Designing a nanobody against a plasmid stabilization protein

The target is a plasmid stabilization protein from Bacteroidia: MSYPVRYSTRAYTEYEEILEYVFENFGANVAAKIDRYFEEMIDHIAVNPYLYPYSNKKKNLRRCVISSQTTLYYRFNGEYVELASFRGNRMNPETLSL

The starting nanobody, numbered sequentially like the target, is: QVQLQESGGGLVQPGGSLRLSCAASGDNFDKYTVGWYRQAPGHQRELVAVKFVSGPSFYTESVKGRFTISRDNARKMVYLQMNSLKPEDTAVYYCNAADAGYSIYDDDDYAYWGQGTQVTVSS

Computed backbone of the complex, before any changes:
């Protein structure tokens, strides 16, 4: 059983920028692998939204370090997971923890 | 396993439009990255457009702004809307569905292809 996942406008834009950078610099196959990896990490959150600690409890914001270069911030309201922001440096597959 | 069938190709004048369709059958269509590739005579097959499972779409530079990839998971369809067609777009267009696993070295084991549909752009 997993909860629905929704991207905020900000999170989707930031994720698209990450994938675009990887696509343009490393190609479609590498971008697809990164997309799959992030989707699996997001699925873990969807199964257990409490898995990661608060980064800001007052804002109901939790923090998941997806890789050494990317951190996902999300909220859970008891009904669905909202992806709030992807933060980090430019993706480099050689430095990803994959 | 996925089977793919393209349709919608044909002969069109420069500046014209075509919409290619790709019907998928099989399980887990919503789990595949989908794309369109094309191959002109004497050339290697090249990527035209890709749409990732998470939603973002990217295009080869020569078609940006002219082509749009889309998908309908409920109907198991992939589409390519091609506008402002040029003679250099002439090729056989192939639909692709790929389970992008963790290995970057083994594309053929994780990809399914259609038979192709011919697009010809001539004056």
């Amino acid at each position: 059983m997993s909860y629905p996942v929704r991207y905020s406008t900000r999170a989707y834009t930031e994720y698209e920028e990450i994938l675009e950078y990887v696509f343009e610099n490393f190609g479609a196959n590498v971008a697809a692998k990164i997309d799959r990896y992030f989707e699996e990490m997001i699925d873990h959150i969807a199964v257990n939204p409490y898995l990661y600690p608060y980064s800001n409890k007052k804002k109901n914001l939790r923090r998941c370090v997806i890789s050494s270069q990317t951190t996902l911030y999300y909220r859970f309201n008891g009904e669905y997971v909202e992806l709030a922001s992807f933060r980090g440096n430019r993706m480099n597959p050689e430095t990803l923890s994959l | 396993q996925v089977q793919l069938q393209e349709s919608g190709g044909g002969l069109v004048q420069p500046g014209g439009s075509l919409r290619l369709s790709c019907a998928a059958s099989g399980d887990n269509f919503d789990k595949y990255t989908v794309g369109w590739y094309r191959q002109a005579p004497g050339h290697q097959r090249e990527l035209v457009a890709v749409k990732f499972v998470s939603g973002p779409s990217f295009y080869t530079e020569s078609v940006k702004g002219r082509f749009t990839i889309s998908r309908d998971n409920a109907r198991k369809m992939v589409y390519l809307q091609m506008n402002s067609l040029k003679p250099e777009d002439t090729a056989v267009y192939y639909c692709n569905a790929a389970d992008a696993g963790y290995s970057i070295y083994d594309d053929d084991d994780y990809a399914y292809w259609g038979q192709g549909t011919q697009v010809t752009v001539s004056s």

All structures and outcomes here are computed predictions, and none has been checked by experiment.

Q: Would Phe58Tyr leave the nanobody binding any differently from the starting design?

A: Yes, more weakly, the model predicts. In the binder's CDR2, Phe58 rests against the target's Glu16, Leu19, Glu20 and Phe23. Tyrosine reaches Glu24 but loses Glu16 and Leu19, suggesting that its polar hydroxyl draws the ring off a hydrophobic contact. The starting design remains the parent sequence.

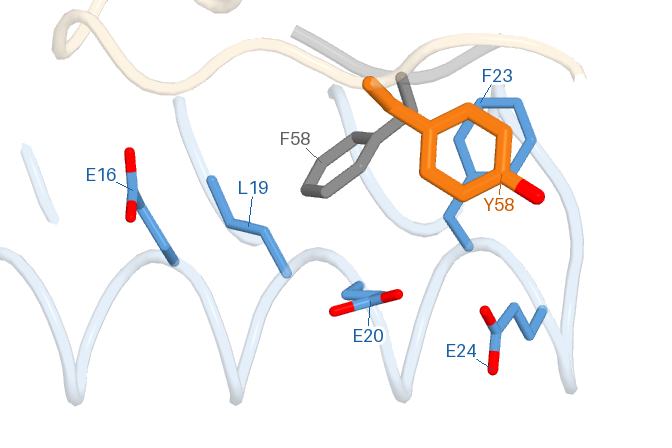
Phe58Tyr, with the old side chain in gray, the new one in orange and target residues, including Leu19, Phe23 and Glu24, in blue. The close-ups each come from a single predicted structure, whose polar contacts are dashed; only those that persist from model to model count as bonds in the text.

Q: Does Ser54Trp + Ala100Phe hurt binding?

A: Yes, predicted binding suffers badly. Ser54 in CDR2 touches the target's Tyr15 and hydrogen-bonds to its Asp35, while Ala100 in CDR3 lies against the target's Ala32. The model cannot place this mutant reliably. Large rings may crowd either site, but neither mutation can be singled out.

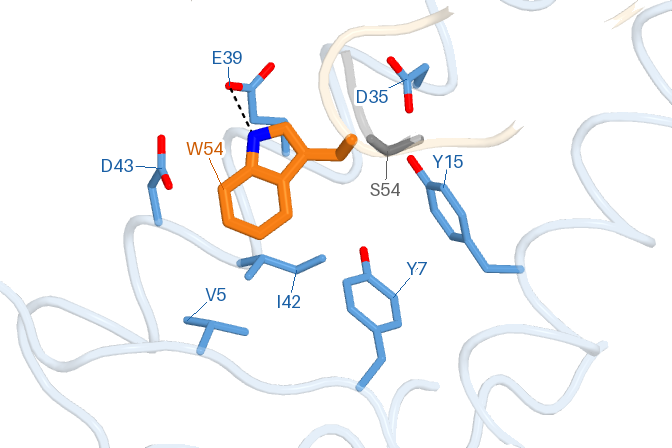
Ser54Trp near the target's Tyr15, Asp35 and Glu39.

Q: Does Ser54Met reduce affinity for the target?

A: Yes, predicted affinity decreases, and the binding arrangement is again uncertain. Methionine is flexible, but it is longer than serine and has no hydroxyl to offer the target's Asp35. Either difference could matter.

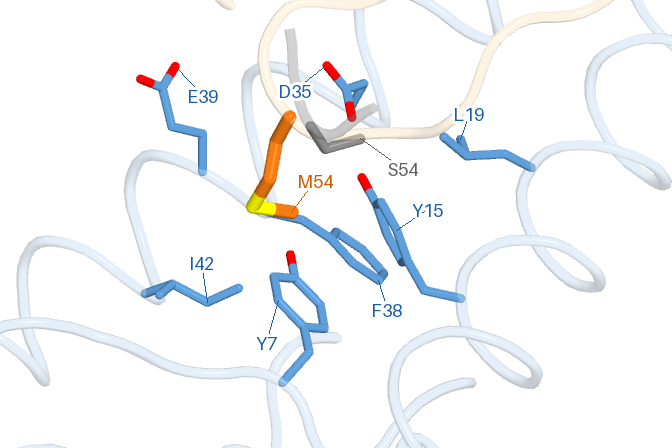
Ser54Met near the target's Tyr15, Asp35 and Phe38.

Q: Does Ser54His make this a better or a worse binder?

A: A much worse one, by prediction, with no dependable structure to inspect. Histidine can donate hydrogen bonds, so polarity alone seems insufficient. Its ring may be unable to meet the target's Asp35 from where serine does.

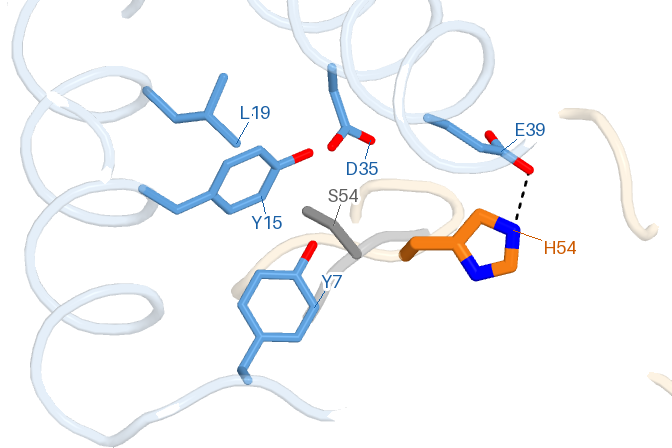
Ser54His near the target's Tyr15, Leu19 and Asp35.

Q: Is the binder worse after Pro56Val than the parent sequence is?

A: No, it is predicted to bind far better. Pro56 in CDR2 touches the target's Tyr12, Glu16 and Leu19. Valine keeps Tyr12 and Leu19 and trades Glu16 for Tyr15, although the binder's Phe52 loses touch with that leucine. A branched hydrophobic side chain probably suits this aromatic and aliphatic patch, and removing proline may also relax the loop. This mutant becomes the parent sequence.

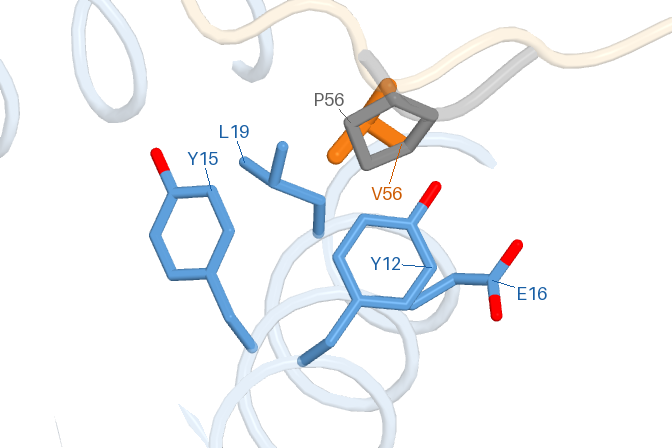
Pro56Val beside the target's Tyr12, Tyr15, Glu16 and Leu19.

Q: Would Ser54Thr change how strongly the nanobody binds?

A: Yes, it is expected to bind more weakly. Threonine preserves serine's side-chain and backbone hydrogen bonds to the target's Asp35, along with its contacts to Tyr15 and Glu39. Farther away, the binder's Asp106 loses a backbone hydrogen bond to the target's Lys33. The local contacts do not explain the decline, though even an extra methyl group may be awkward here.

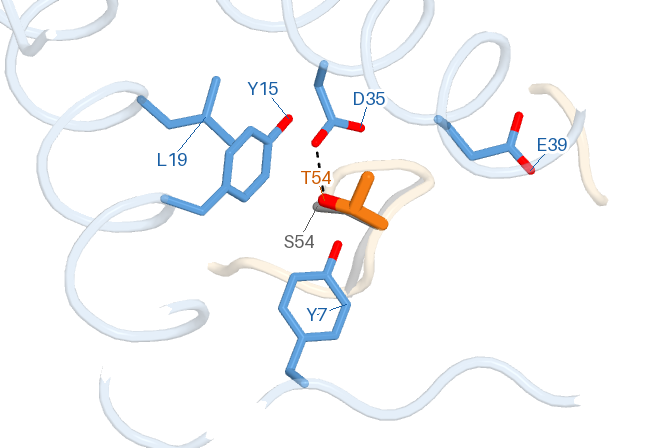
Ser54Thr beside the target's Tyr15, Asp35 and Glu39.

Q: Does Tyr102Lys hurt binding?

A: No, predicted binding is essentially unchanged. Tyr102 in CDR3 lies across the target's Arg36, Tyr37 and Glu40. Lysine retains only Glu40 and forms no salt bridge with it, so the ring's wider contact appears dispensable. The parent sequence stays.

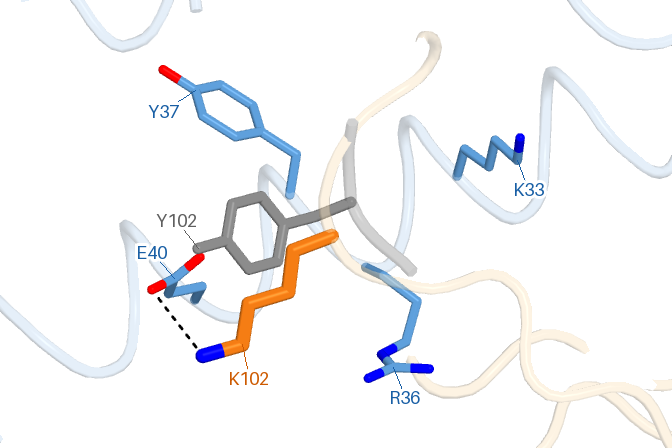
Tyr102Lys near the target's Arg36, Tyr37 and Glu40.

Q: Does Phe58Leu + Asp109Thr reduce affinity?

A: No, computed affinity seems steady. Leucine covers the same target residues as Phe58, namely Leu19, Glu20 and Phe23. In CDR3, threonine gives up Asp109's hydrogen bond to the target's Asn29 and salt bridge to its Lys33, merely touching Asn29. New salt bridges may compensate, from the binder's Asp108 to the target's Lys33 and from the binder's Lys64 to the target's Glu20. Neither mutation is carried forward.

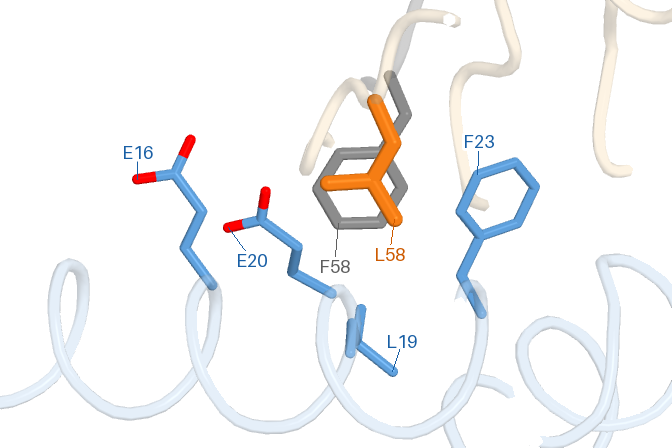
Phe58Leu beside the target's Leu19, Glu20 and Phe23.

Q: Does Ala98Leu + Tyr102Pro give a better or a worse binder?

A: A better binder, the model suggests. At CDR3 position 98, leucine reaches the target's Asn29, where alanine had no lasting contact. Proline loses tyrosine's contacts with the target's Arg36, Tyr37 and Glu40. Meanwhile, the binder's Ala100 and Gly101 gain backbone hydrogen bonds to the target's Arg36 and Lys33 respectively, and the binder's Asp106 loses its own to that lysine.

Proline may hold the loop in a useful shape while leucine adds contact, but their contributions cannot be separated. Both join the parent sequence.

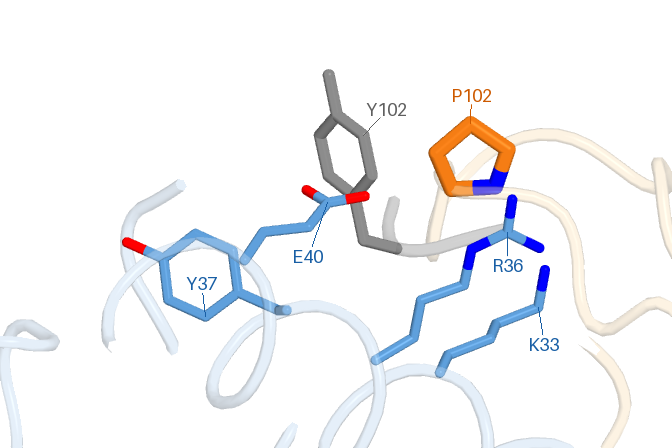
Tyr102Pro near the target's Lys33, Arg36, Tyr37 and Glu40.

Q: Is Asp109Glu + Ala111Asp a worse binder than the parent sequence?

A: No, it is predicted to bind about the same. Glutamate keeps the hydrogen bond to the target's Asn29, but the salt bridge to its Lys33 becomes a simple contact. Asp111 only grazes that asparagine, where alanine had no stable contact. The binder's Ala100, Gly101 and Ser103 lose backbone hydrogen bonds, perhaps offset by its Lys31 and Ile104 newly touching the target's Arg36 and Tyr37. The pair is not kept.

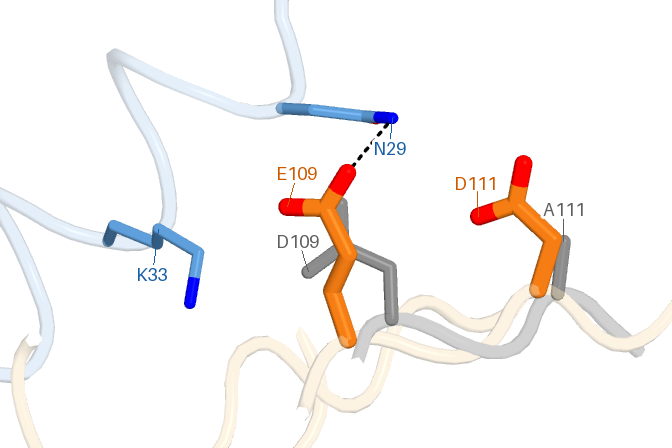
Asp109Glu + Ala111Asp near the target's Asn29 and Lys33.

Q: Would Phe52Ser bind any differently from the parent sequence?

A: Yes, far more weakly in the prediction. Phe52 in CDR2 spans the target's Leu19, Ala31, Ala32 and Asp35. Serine gains a hydrogen bond to Asp35 but abandons the leucine and alanines, and the binder's Val56 slips off the target's Tyr12. A new polar bond apparently cannot repay the loss of so much hydrophobic cover.

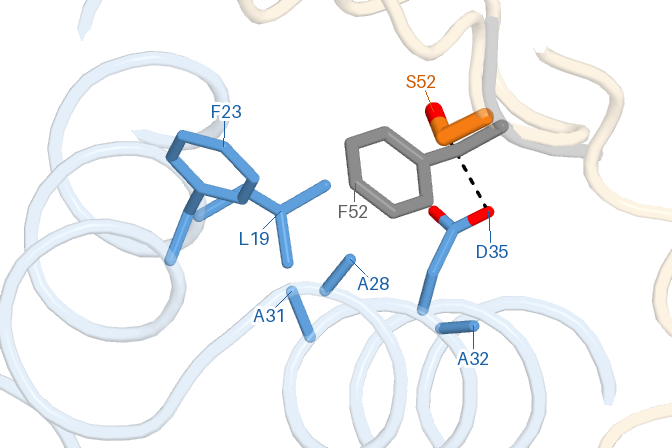
Phe52Ser near the target's Leu19, Ala31, Ala32 and Asp35.

Q: Does Gly101Thr hurt binding?

A: No, it is predicted to help. Glycine in CDR3 makes a backbone hydrogen bond to the target's Lys33, whereas threonine bonds through its side chain. The binder's Lys31 and Val53 also engage the target's Arg36, and the binder's Pro102 meets the target's Tyr37. This comes at the cost of the binder's Asp108 salt bridge to Lys33 and Asp109 hydrogen bond to Asn29 on the target. Threonine plausibly steadies a flexible loop while offering lysine a hydroxyl, and it enters the parent sequence.

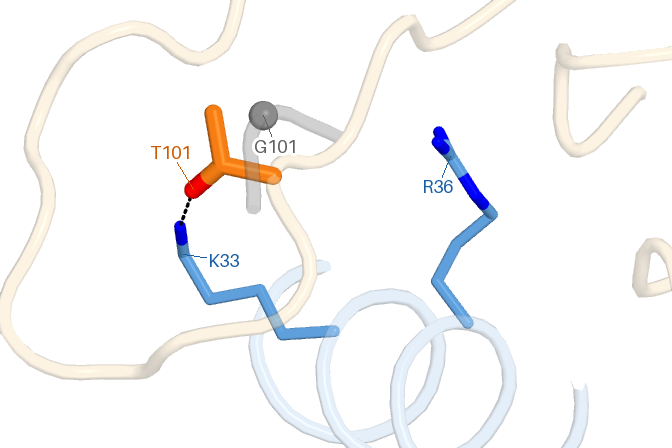
Gly101Thr beside the target's Lys33 and Arg36.

Q: Does Ile104Leu + Ala111Asn reduce affinity?

A: No, modelled affinity holds steady. Ile104 in CDR3 touches the target's Lys33 and Leu98, and leucine extends this to Pro93 and Leu96 in the target's C-terminal tail. Asn111 just brushes the target's Asn29. The broader contact brings no clear gain, so the parent sequence stands.

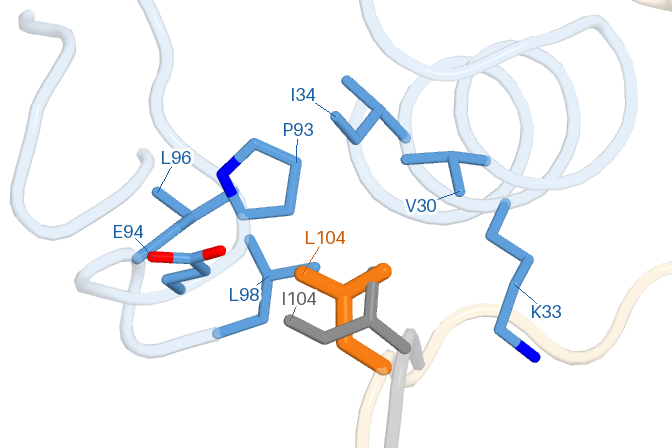
Ile104Leu near the target's Lys33, Pro93, Leu96 and Leu98.

Q: Does Ala100Glu make a better or a worse binder?

A: A far worse binder, according to the model. Glutamate keeps alanine's contacts with the target's Ala32 and Lys33 and its backbone hydrogen bond to Arg36, and it also reaches Asn29. Yet it forms no salt bridge, and the binder's Thr101 and Ser103 lose their hydrogen bonds to the target's Lys33. A long, charged side chain may disturb the loop here, despite the positive charges nearby.

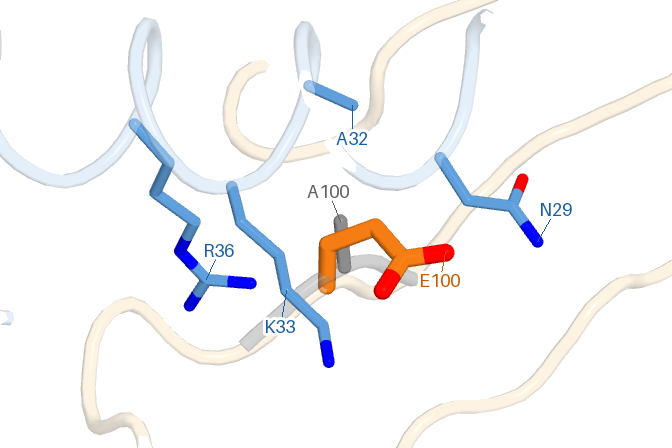
Ala100Glu beside the target's Asn29, Ala32, Lys33 and Arg36.

Q: Is the binder worse after Ser103Asp?

A: No, it is expected to bind about the same. Both residues make a backbone hydrogen bond to the target's Lys33, and the added charge finds no salt bridge. The side chain at this CDR3 position seems to matter little, and serine stays.

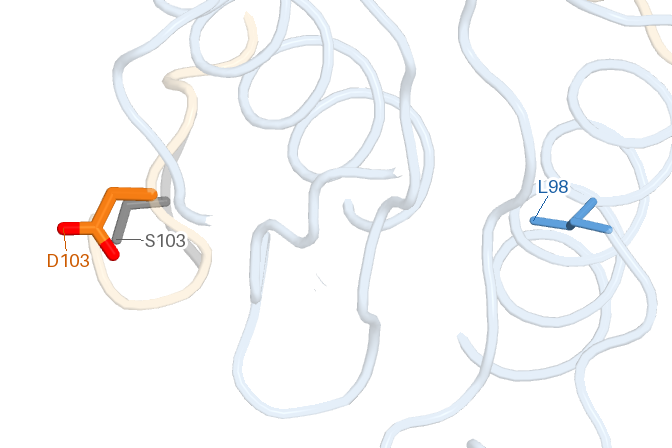
Ser103Asp with the target's Leu98.

Q: Would Ser54Lys leave the nanobody binding any differently?

A: Yes, predicted binding is much weaker. Lysine might seem a natural partner for the target's Asp35 and Glu39, but it only touches Glu39. Serine's hydrogen bonds to Asp35 and contact with Tyr15 disappear. As with the other replacements here, precise fit seems to count for more than the chemistry a larger residue adds.

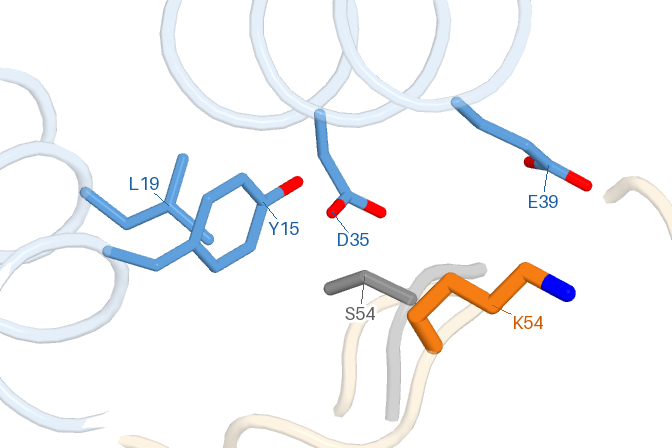
Ser54Lys near the target's Tyr15, Asp35 and Glu39.

Q: Does Ile104Leu on its own hurt binding?

A: No, computed binding is essentially unchanged. Leucine again adds the target's Pro93 and Leu96 to the existing contacts with its Lys33 and Leu98. The matching outcome suggests that Ala111Asn was not masking a benefit earlier. Isoleucine is retained.

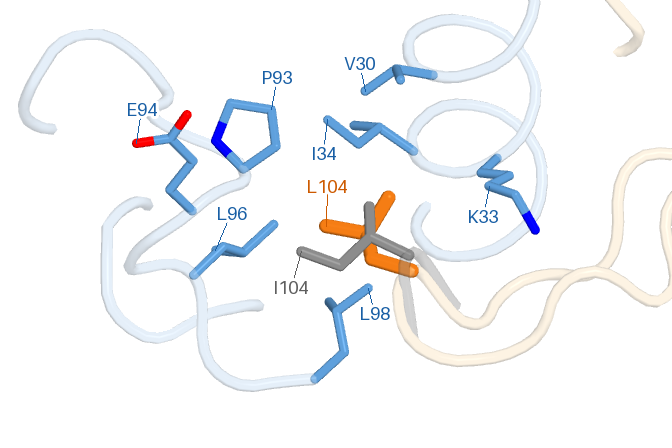
Ile104Leu near the target's Lys33, Pro93, Leu96 and Leu98.

Q: Does Ala100Val reduce affinity?

A: No, predicted affinity seems steady. Valine preserves the contacts with the target's Ala32 and Lys33 and the backbone hydrogen bond to Arg36, while the binder's Leu98 shifts from the target's Asn29 to Ala28. The site evidently accepts a little nonpolar bulk, which points to length or charge as glutamate's problem. The parent sequence keeps alanine.

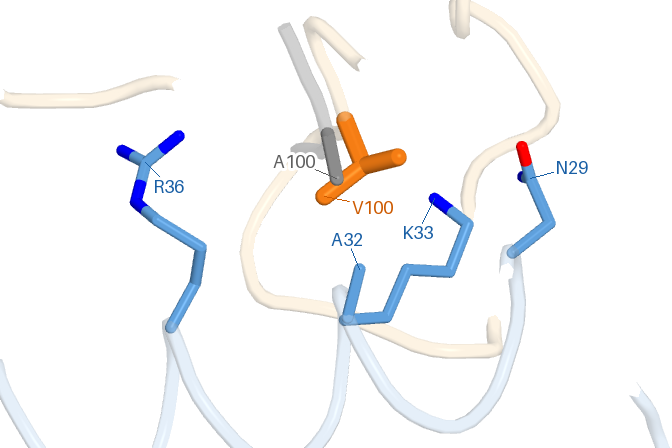
Ala100Val beside the target's Ala32, Lys33 and Arg36.

The best design carries Pro56Val + Ala98Leu + Gly101Thr + Tyr102Pro. It is predicted to bind far better than the start, with a confidently modelled interface: QVQLQESGGGLVQPGGSLRLSCAASGDNFDKYTVGWYRQAPGHQRELVAVKFVSGVSFYTESVKGRFTISRDNARKMVYLQMNSLKPEDTAVYYCNALDATPSIYDDDDYAYWGQGTQVTVSS

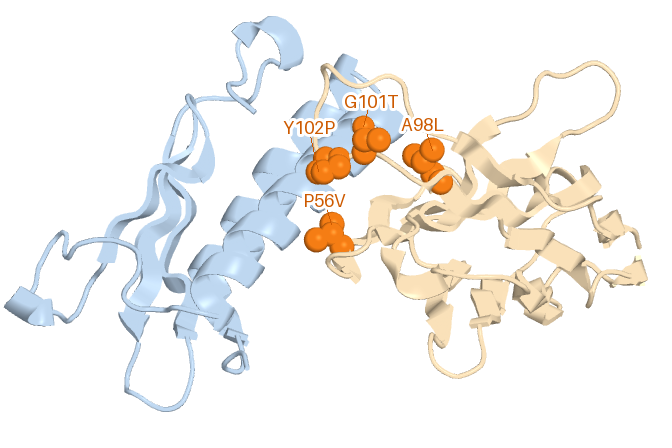
The final complex, with the target in pale blue, the binder in pale orange and the side chains changed from the start as orange spheres.

Against this largely helical site, the predictions favor hydrophobic cover from CDR2. They want a large nonpolar residue like Phe52 over the target's Leu19, Ala31 and Ala32, and valine at binder position 56 against the target's Tyr12, Tyr15 and Leu19. Binder position 58, facing the target's Leu19 and Phe23, suits phenylalanine and perhaps leucine. Among these sits the binder's Ser54, whose small size and hydrogen bonds to the target's Asp35 appear hard to replace.

In CDR3, the predictions favor a loop that hydrogen-bonds to the target's Lys33 and Arg36, with a small nonpolar residue at 100, threonine at 101, and the binder's Leu98 and Pro102 as a pair. The binder's Asp99 and Asp109 supply salt bridges to that arginine and lysine respectively, while binder positions 103, 104, 109 and 111 tolerate the changes tried. The choices to avoid are serine at binder position 52, anything larger than serine at 54, tyrosine at 58 and glutamate at 100.